# Mutating a nanobody against a PucR helix-turn-helix protein

The target is a PucR C-terminal helix-turn-helix domain-containing protein from Mycobacteriales.

Target sequence: MLDTLGPLASDTANDARLRETLRVFLQAGSSYTAAAEKLLLHPNSVRYRVNRAIERRARPIGEDRLEVELALLACKHFQQAVLQAG

Starting nanobody: QVQLQESGGGLVQAGGSLRLSCAASGTILSGYIMGWYRQAPGKQREWVAGISFRGITNYADFVKGRFTISRDNAKNTVFLQMNSLKPEDTAVYYCNRYSVDLMKLLDPWGKGTQVTVSS

Here is the predicted structure of the unmutated complex.
């Protein structure tokens, strides 16, 4: 599960913000506008954070989208038990 | 026209090493997440390793500790150093570039480079 996120699974405040932004974005059907409304951010800020999250992971999100969404959800609920040192 | 050319494959005994290269023309690779993929006969193509524009790397579990991805932006080339090769690593290896902005792989798959690992 953590292997799905690679470097994005690190236990830092910045990566936690990137993970949450990516999680909301994917759950909103990959909609910057919908994610921005939920996160109380400008859509450009959501786009920037999503791009940074994907770059931080160094792996395309494609056929593994469901696995990525599950891993992000696990990080949200079990943060200390599943995160890697950054 | 953008072209990615894979090279460096060959026949090697188990435990051996190979270094694959992915050279690009018609584009500059430094702006993309680059990846290596492989496809064995009768199997689906699978992701092997990736490297970001800032040099962050990630690996599939089945190659961790054995393969190293790197990039040389001055040569517009990406490499895959493959050590401790196993017969199950036998496949055609491909590279591709990923656009974060478009969230997709940009290139048709090339010919690839064959890696064959004998026991």
């Amino acid at each position: 599960m953590l292997d799905t996120l690679g470097p994005l699974a690190s236990d830092t405040a910045n990566d936690a913000r990137l993970r949450e932004t990516l999680r909301v974005f994917l759950q909103a059907g990959s909609s910057y506008t919908a994610a921005a409304e939920k996160l109380l951010l400008h859509p450009n800020s959501v786009r920037y954070r999503v791009n940074r999250a994907i770059e931080r992971r160094a792996r395309p999100i494609g056929e593994d989208r469901l696995e990525v969404e599950l891993a992000l959800l696990a990080c949200k609920h079990f943060q200390q038990a599943v995160l890697q040192a950054g | 026209q953008v072209q990615l050319q894979e090279s460096g494959g060959g026949l090697v005994q188990a435990g051996g090493s190979l270094r694959l290269s992915c050279a690009a023309s018609g584009t500059i690779l430094s702006g993309y997440i680059m990846g290596w993929y492989r496809q064995a006969p009768g199997k689906q193509r699978e992701w092997v390793a990736g490297i970001s524009f800032r040099g962050i790397t990630n690996y599939a579990d089945f190659v961790k500790g054995r393969f190293t991805i790197s990039r040389d932006n001055a040569k517009n080339t990406v490499f895959l150093q493959m050590n401790s090769l196993k017969p199950e690593d036998t496949a055609v290896y491909y590279c591709n570039r990923y656009s974060v902005d478009l969230m997709k792989l940009l290139d048709p798959w090339g010919k690839g480079t064959q890696v064959t690992v004998s026991s």

Every structure and outcome here is a computed prediction, untested by experiment.

## I51P+Y98K

Q: Binder I51 in CDR2 grazes target A58, and Y98 in CDR3 rests on target I54 and P60. Should I51P+Y98K be expected to bind worse than the start?

A: Yes, far worse, so the start remains the working design. No reliable binding pose emerges. Proline may distort the backbone, or lysine may suit the nonpolar patch poorly.

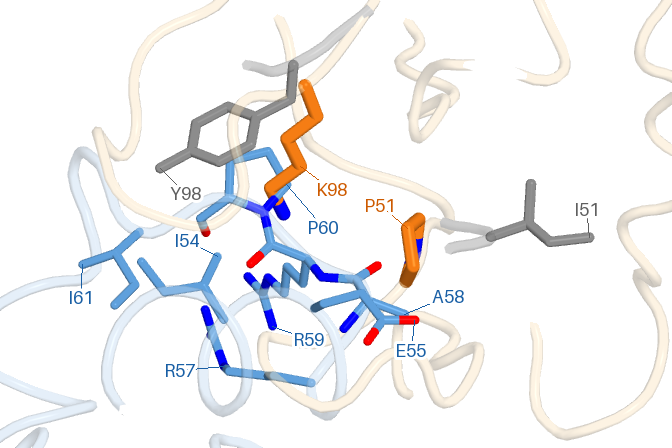
I51P+Y98K laid onto the earlier pose near target I54, A58 and P60, with old side chains gray, new ones orange and target residues blue. Only one of the repeated predictions is pictured each time, with dashes for its possible hydrogen bonds; the discussion ignores those that don't recur across predictions.

## N58Y

Q: Binder N58 in CDR2 touches target P7 and hydrogen-bonds to the target's R57 backbone. Would predicted binding suffer with N58Y?

A: Yes, severely. The candidate cannot be placed with confidence, perhaps because tyrosine is too large to reproduce that close backbone bond.

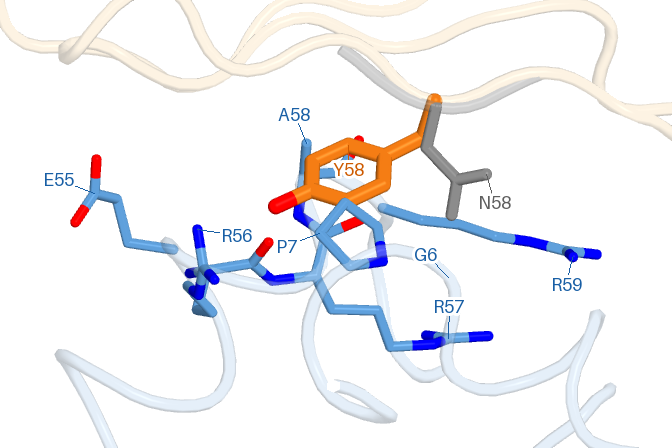
N58Y laid onto the earlier pose near target P7 and R57.

## V100A+L105N

Q: In CDR3, V100 lies against target N51 and I54, while L105 skims target P60. How does V100A+L105N stack up against the working design?

A: It is predicted to fall behind. Alanine keeps both partners, N105 makes no lasting contact, and binder Y98 gains a hydrogen bond to the target's I61 backbone. These contacts do not explain the decline.

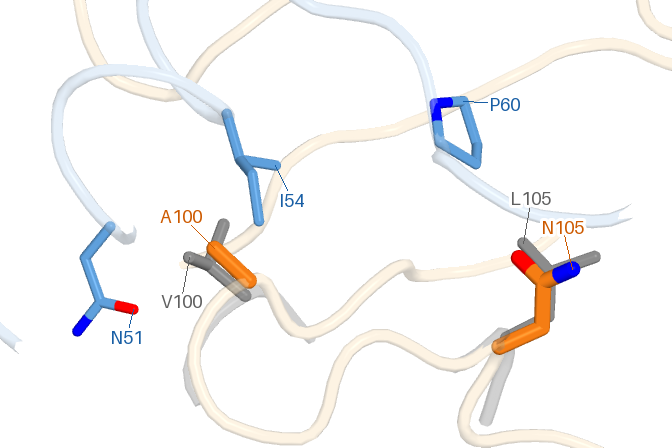
V100A+L105N with target N51, I54 and P60.

## Y98W

Q: Y98W enlarges the binder ring that meets target I54 and P60. How does its predicted affinity compare?

A: It falls far short of the working design, with no convincing pose. The site may lack room for tryptophan.

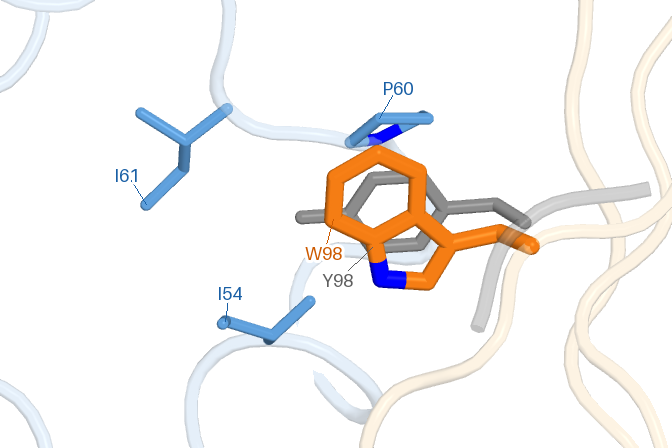
Y98W beside target I54, P60 and I61.

## M103L

Q: Binder M103 in CDR3 contacts target F25 and I54. Should we expect M103L to bind worse?

A: No, about the same, and the mutation is not kept. Leucine reaches only F25, suggesting that methionine's contact with I54 adds little.

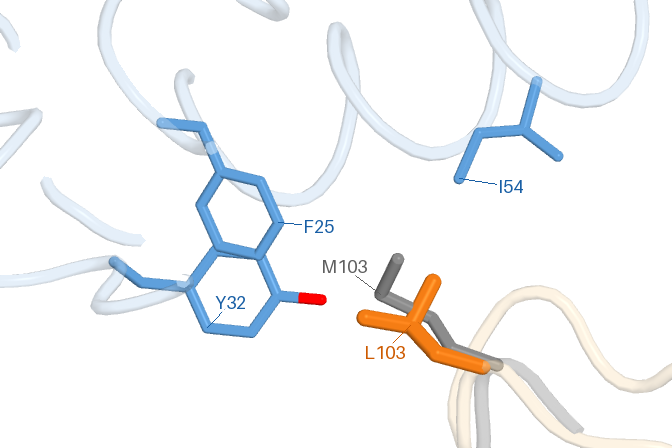
M103L near target F25, Y32 and I54.

## D101N

Q: Binder D101 in CDR3 hydrogen-bonds to target N51. If D101N were made, would modelled binding suffer?

A: No, it would hold steady, and D101 stays. Asparagine also bonds to N51, so this contact appears not to need a charge.

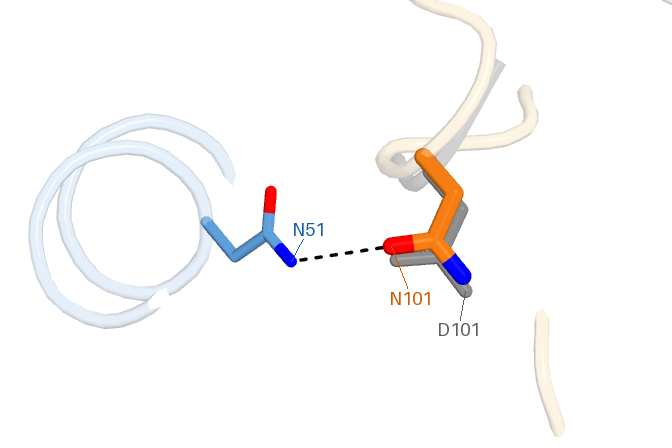
D101N beside target N51.

## S52G+Y98I

Q: Binder S52 in CDR2 hydrogen-bonds to target E55, and Y98 covers target I54 and P60. Where does S52G+Y98I stand against the working design?

A: Far behind in predicted binding, without a trustworthy pose. Losing the serine hydroxyl, the aromatic ring or both could be responsible.

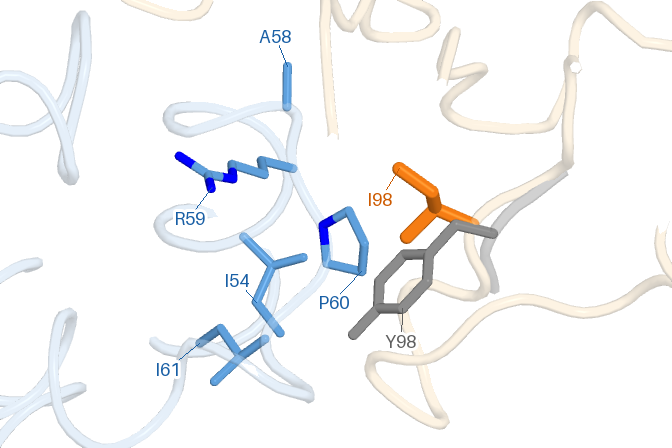
The Y98I mutation near target I54, P60 and I61.

## R54D+Y98I

Q: Binder R54 in CDR2 forms a salt bridge with target E55, close to target R52. How does R54D+Y98I, which also replaces the ring on target I54 and P60, compare?

A: Its computed affinity falls far short, and its placement is uncertain. Aspartate could repel E55, but Y98I is shared with the previous candidate and might suffice alone.

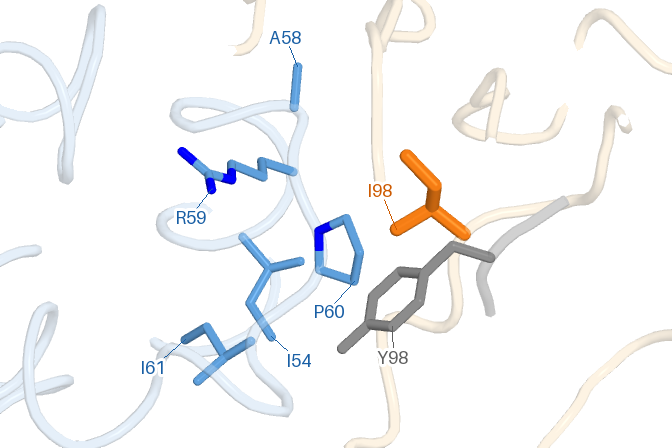
The Y98I mutation among target I54, A58, R59 and P60.

## G50L+V100Y

Q: Binder G50 in CDR2 just reaches target A58, and V100 meets target N51 and I54. Is G50L+V100Y expected to bind worse?

A: Yes, much worse. No dependable pose is found. Both mutations add bulk, and either could crowd the interface.

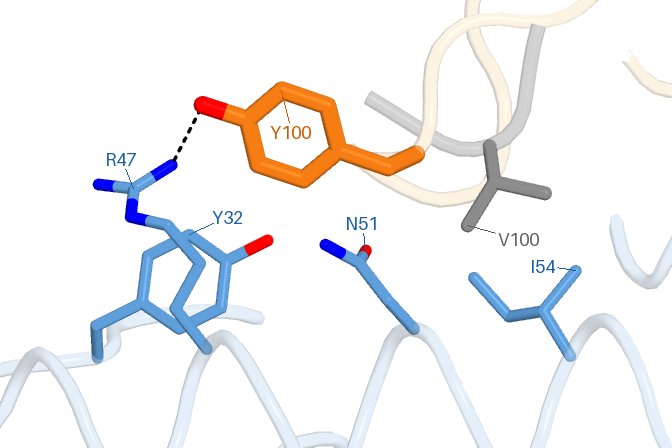
The V100Y mutation near target Y32, R47, N51 and I54.

## Y98F

Q: Y98F removes the hydroxyl from the binder ring lying on target I54 and P60. Would predicted binding suffer?

A: Yes, so tyrosine stays. Phenylalanine holds P60 but not I54, and binder M103 loses target F25. The hydroxyl may help position CDR3.

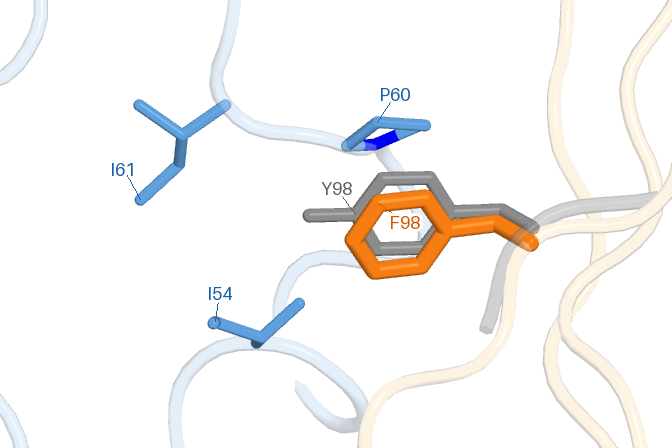
Y98F with target I54, P60 and I61.

## L29S

Q: Binder L29 in CDR1 has no consistent contact with the target. How does L29S stack up?

A: It comes out ahead in predicted binding and becomes the working design. Serine makes no stable contact either, so the effect is probably indirect. Binder W47 gains target P60, N58 gains target A58, and Y98 bonds to the target's I61 backbone, while CDR2 loses packing against target E55. The same gains accompany V100A+L105N, so they cannot be the whole explanation.

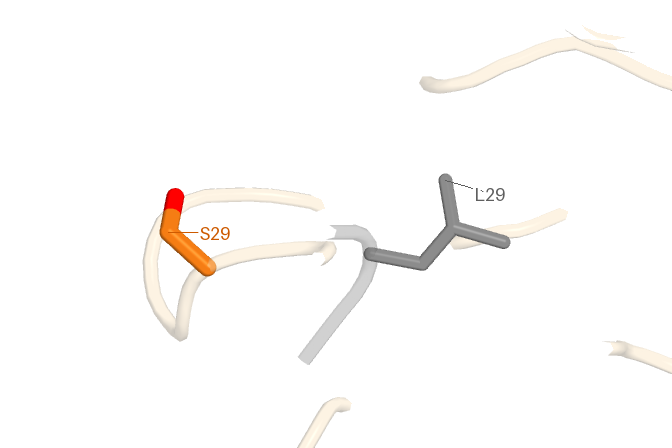
L29S, with the old binder laid onto the new pose and no target residue close enough to draw.

## V100I+M103R

Q: Binder V100 now touches target N51, I54 and E55, and M103 touches target F25, I54 and I61. How does V100I+M103R compare?

A: It is predicted to outperform the working design, and both mutations carry forward. Isoleucine keeps valine's partners. Arginine gives up I61, retains F25 and I54, and hydrogen-bonds to target Y32. Its long stem and polar tip plausibly suit this mixed surface, though this candidate cannot separate the two mutations.

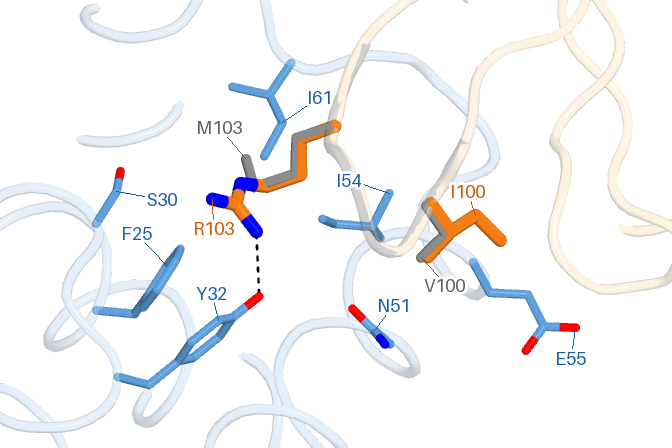
V100I+M103R among target F25, Y32, N51 and I54.

## S52Y+D101I

Q: Binder S52 now only brushes target E55 and A58, while D101 has a salt bridge to target R47 and a hydrogen bond to target N51. Should we expect S52Y+D101I to bind worse?

A: Yes, and it is set aside. Tyrosine bonds to E55, but isoleucine loses both polar links, and binder R54 loses its bridge to E55. The losses probably outweigh the gain.

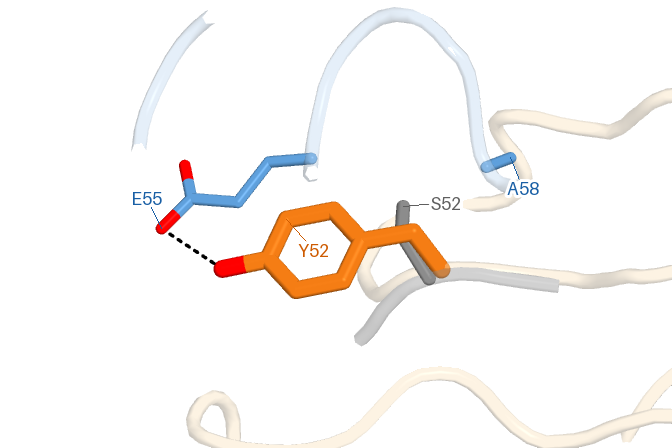
The S52Y mutation near target E55 and A58.

## R103I

Q: Binder R103 lies along target F25 and I54 and bonds to target Y32. Would modelled binding suffer with R103I?

A: Yes, greatly. Isoleucine preserves the nonpolar contacts but cannot bond to Y32, which suggests that arginine's polar tip matters.

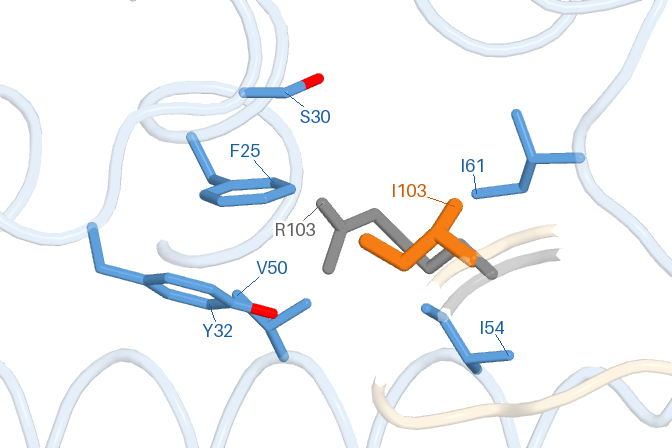
R103I near target F25, Y32 and I54.

## R54N+Y98N

Q: Binder R54 pairs with target E55, while Y98 touches target P60 and bonds to the I61 backbone. How does R54N+Y98N stack up?

A: It is predicted to trail far behind. N54 disengages, and N98 keeps P60 without the backbone bond. Packing shifts elsewhere too, with binder W47 losing P60. Both asparagines may be too short to reach the former polar partners.

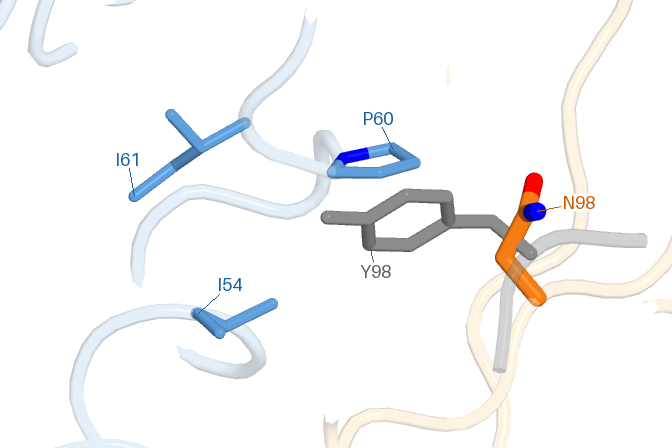
The Y98N mutation beside target I54, P60 and I61.

## I56N

Q: Binder I56 in CDR2 sits against target P7, R56 and A58. How does I56N compare in predicted affinity?

A: It outperforms the working design and replaces it. Asparagine still touches target R56 and now hydrogen-bonds to it and to target E55. Binder S52 also bonds to E55, while R54 trades its salt bridge for packing. A small polar side chain seems to suit this charged stretch of helix.

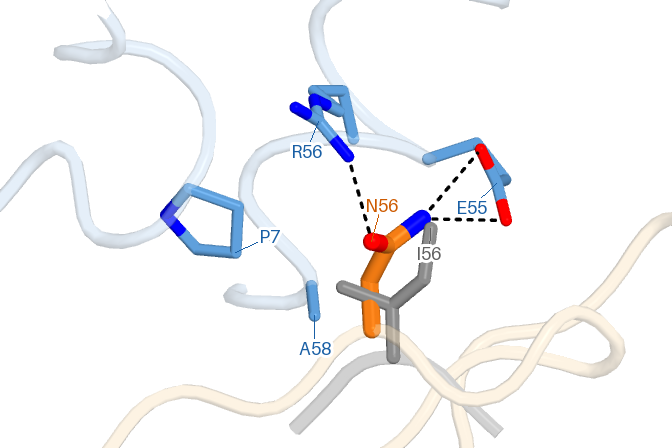
I56N among target P7, E55, R56 and A58.

## N58R

Q: Binder N58 bonds to the target backbone at T4 and R57 and touches target A58 and R59. Is N58R expected to bind worse?

A: Yes, far worse, so asparagine stays. Arginine gains a salt bridge and a backbone bond to target D3 but abandons both original bonds. Binder N56 and Y98 also lose their bonds to target R56 and I61, respectively, suggesting that the longer side chain unsettles the wider interface.

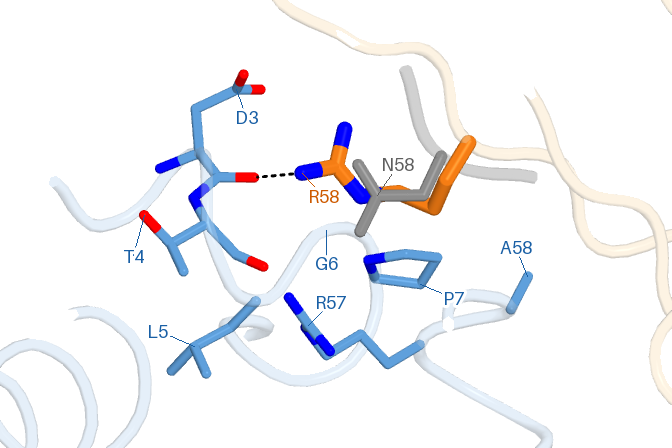
N58R near target D3, T4, R57 and A58.

## L29S+I56N+V100I+M103R

The best design carries these mutations and is predicted to bind far better than the start, with a confidently modelled interface.

Final sequence: QVQLQESGGGLVQAGGSLRLSCAASGTISSGYIMGWYRQAPGKQREWVAGISFRGNTNYADFVKGRFTISRDNAKNTVFLQMNSLKPEDTAVYYCNRYSIDLRKLLDPWGKGTQVTVSS

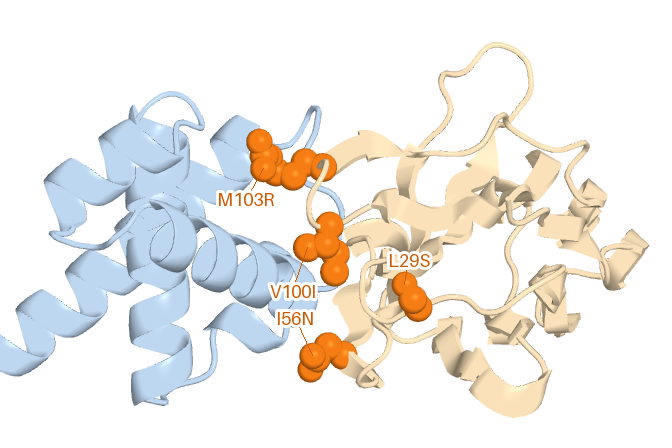
The final complex, with the target pale blue, the binder pale orange and side chains that differ from the start as orange spheres.

## What this target wants from a binder

In CDR3, the predictions favor tyrosine at 98, resting on target P60 and bonding to the I61 backbone. They also favor a branched nonpolar residue at 100, a hydrogen-bond partner for target N51 at 101, and arginine at 103 to span target F25, I54 and Y32.

In CDR2, they favor compact polar residues: S52 and N56 near target E55, and N58 against the target backbone. Serine at 29 appears to help indirectly. Binder I33 and W47 supply further packing, though neither is varied here.

The predictions argue against replacing Y98, enlarging N58 or exchanging R103 for isoleucine. Proline at 51, bulk at 50 or 100, replacement of R54 and a nonpolar residue at 101 also look risky, but that evidence comes only from paired mutations.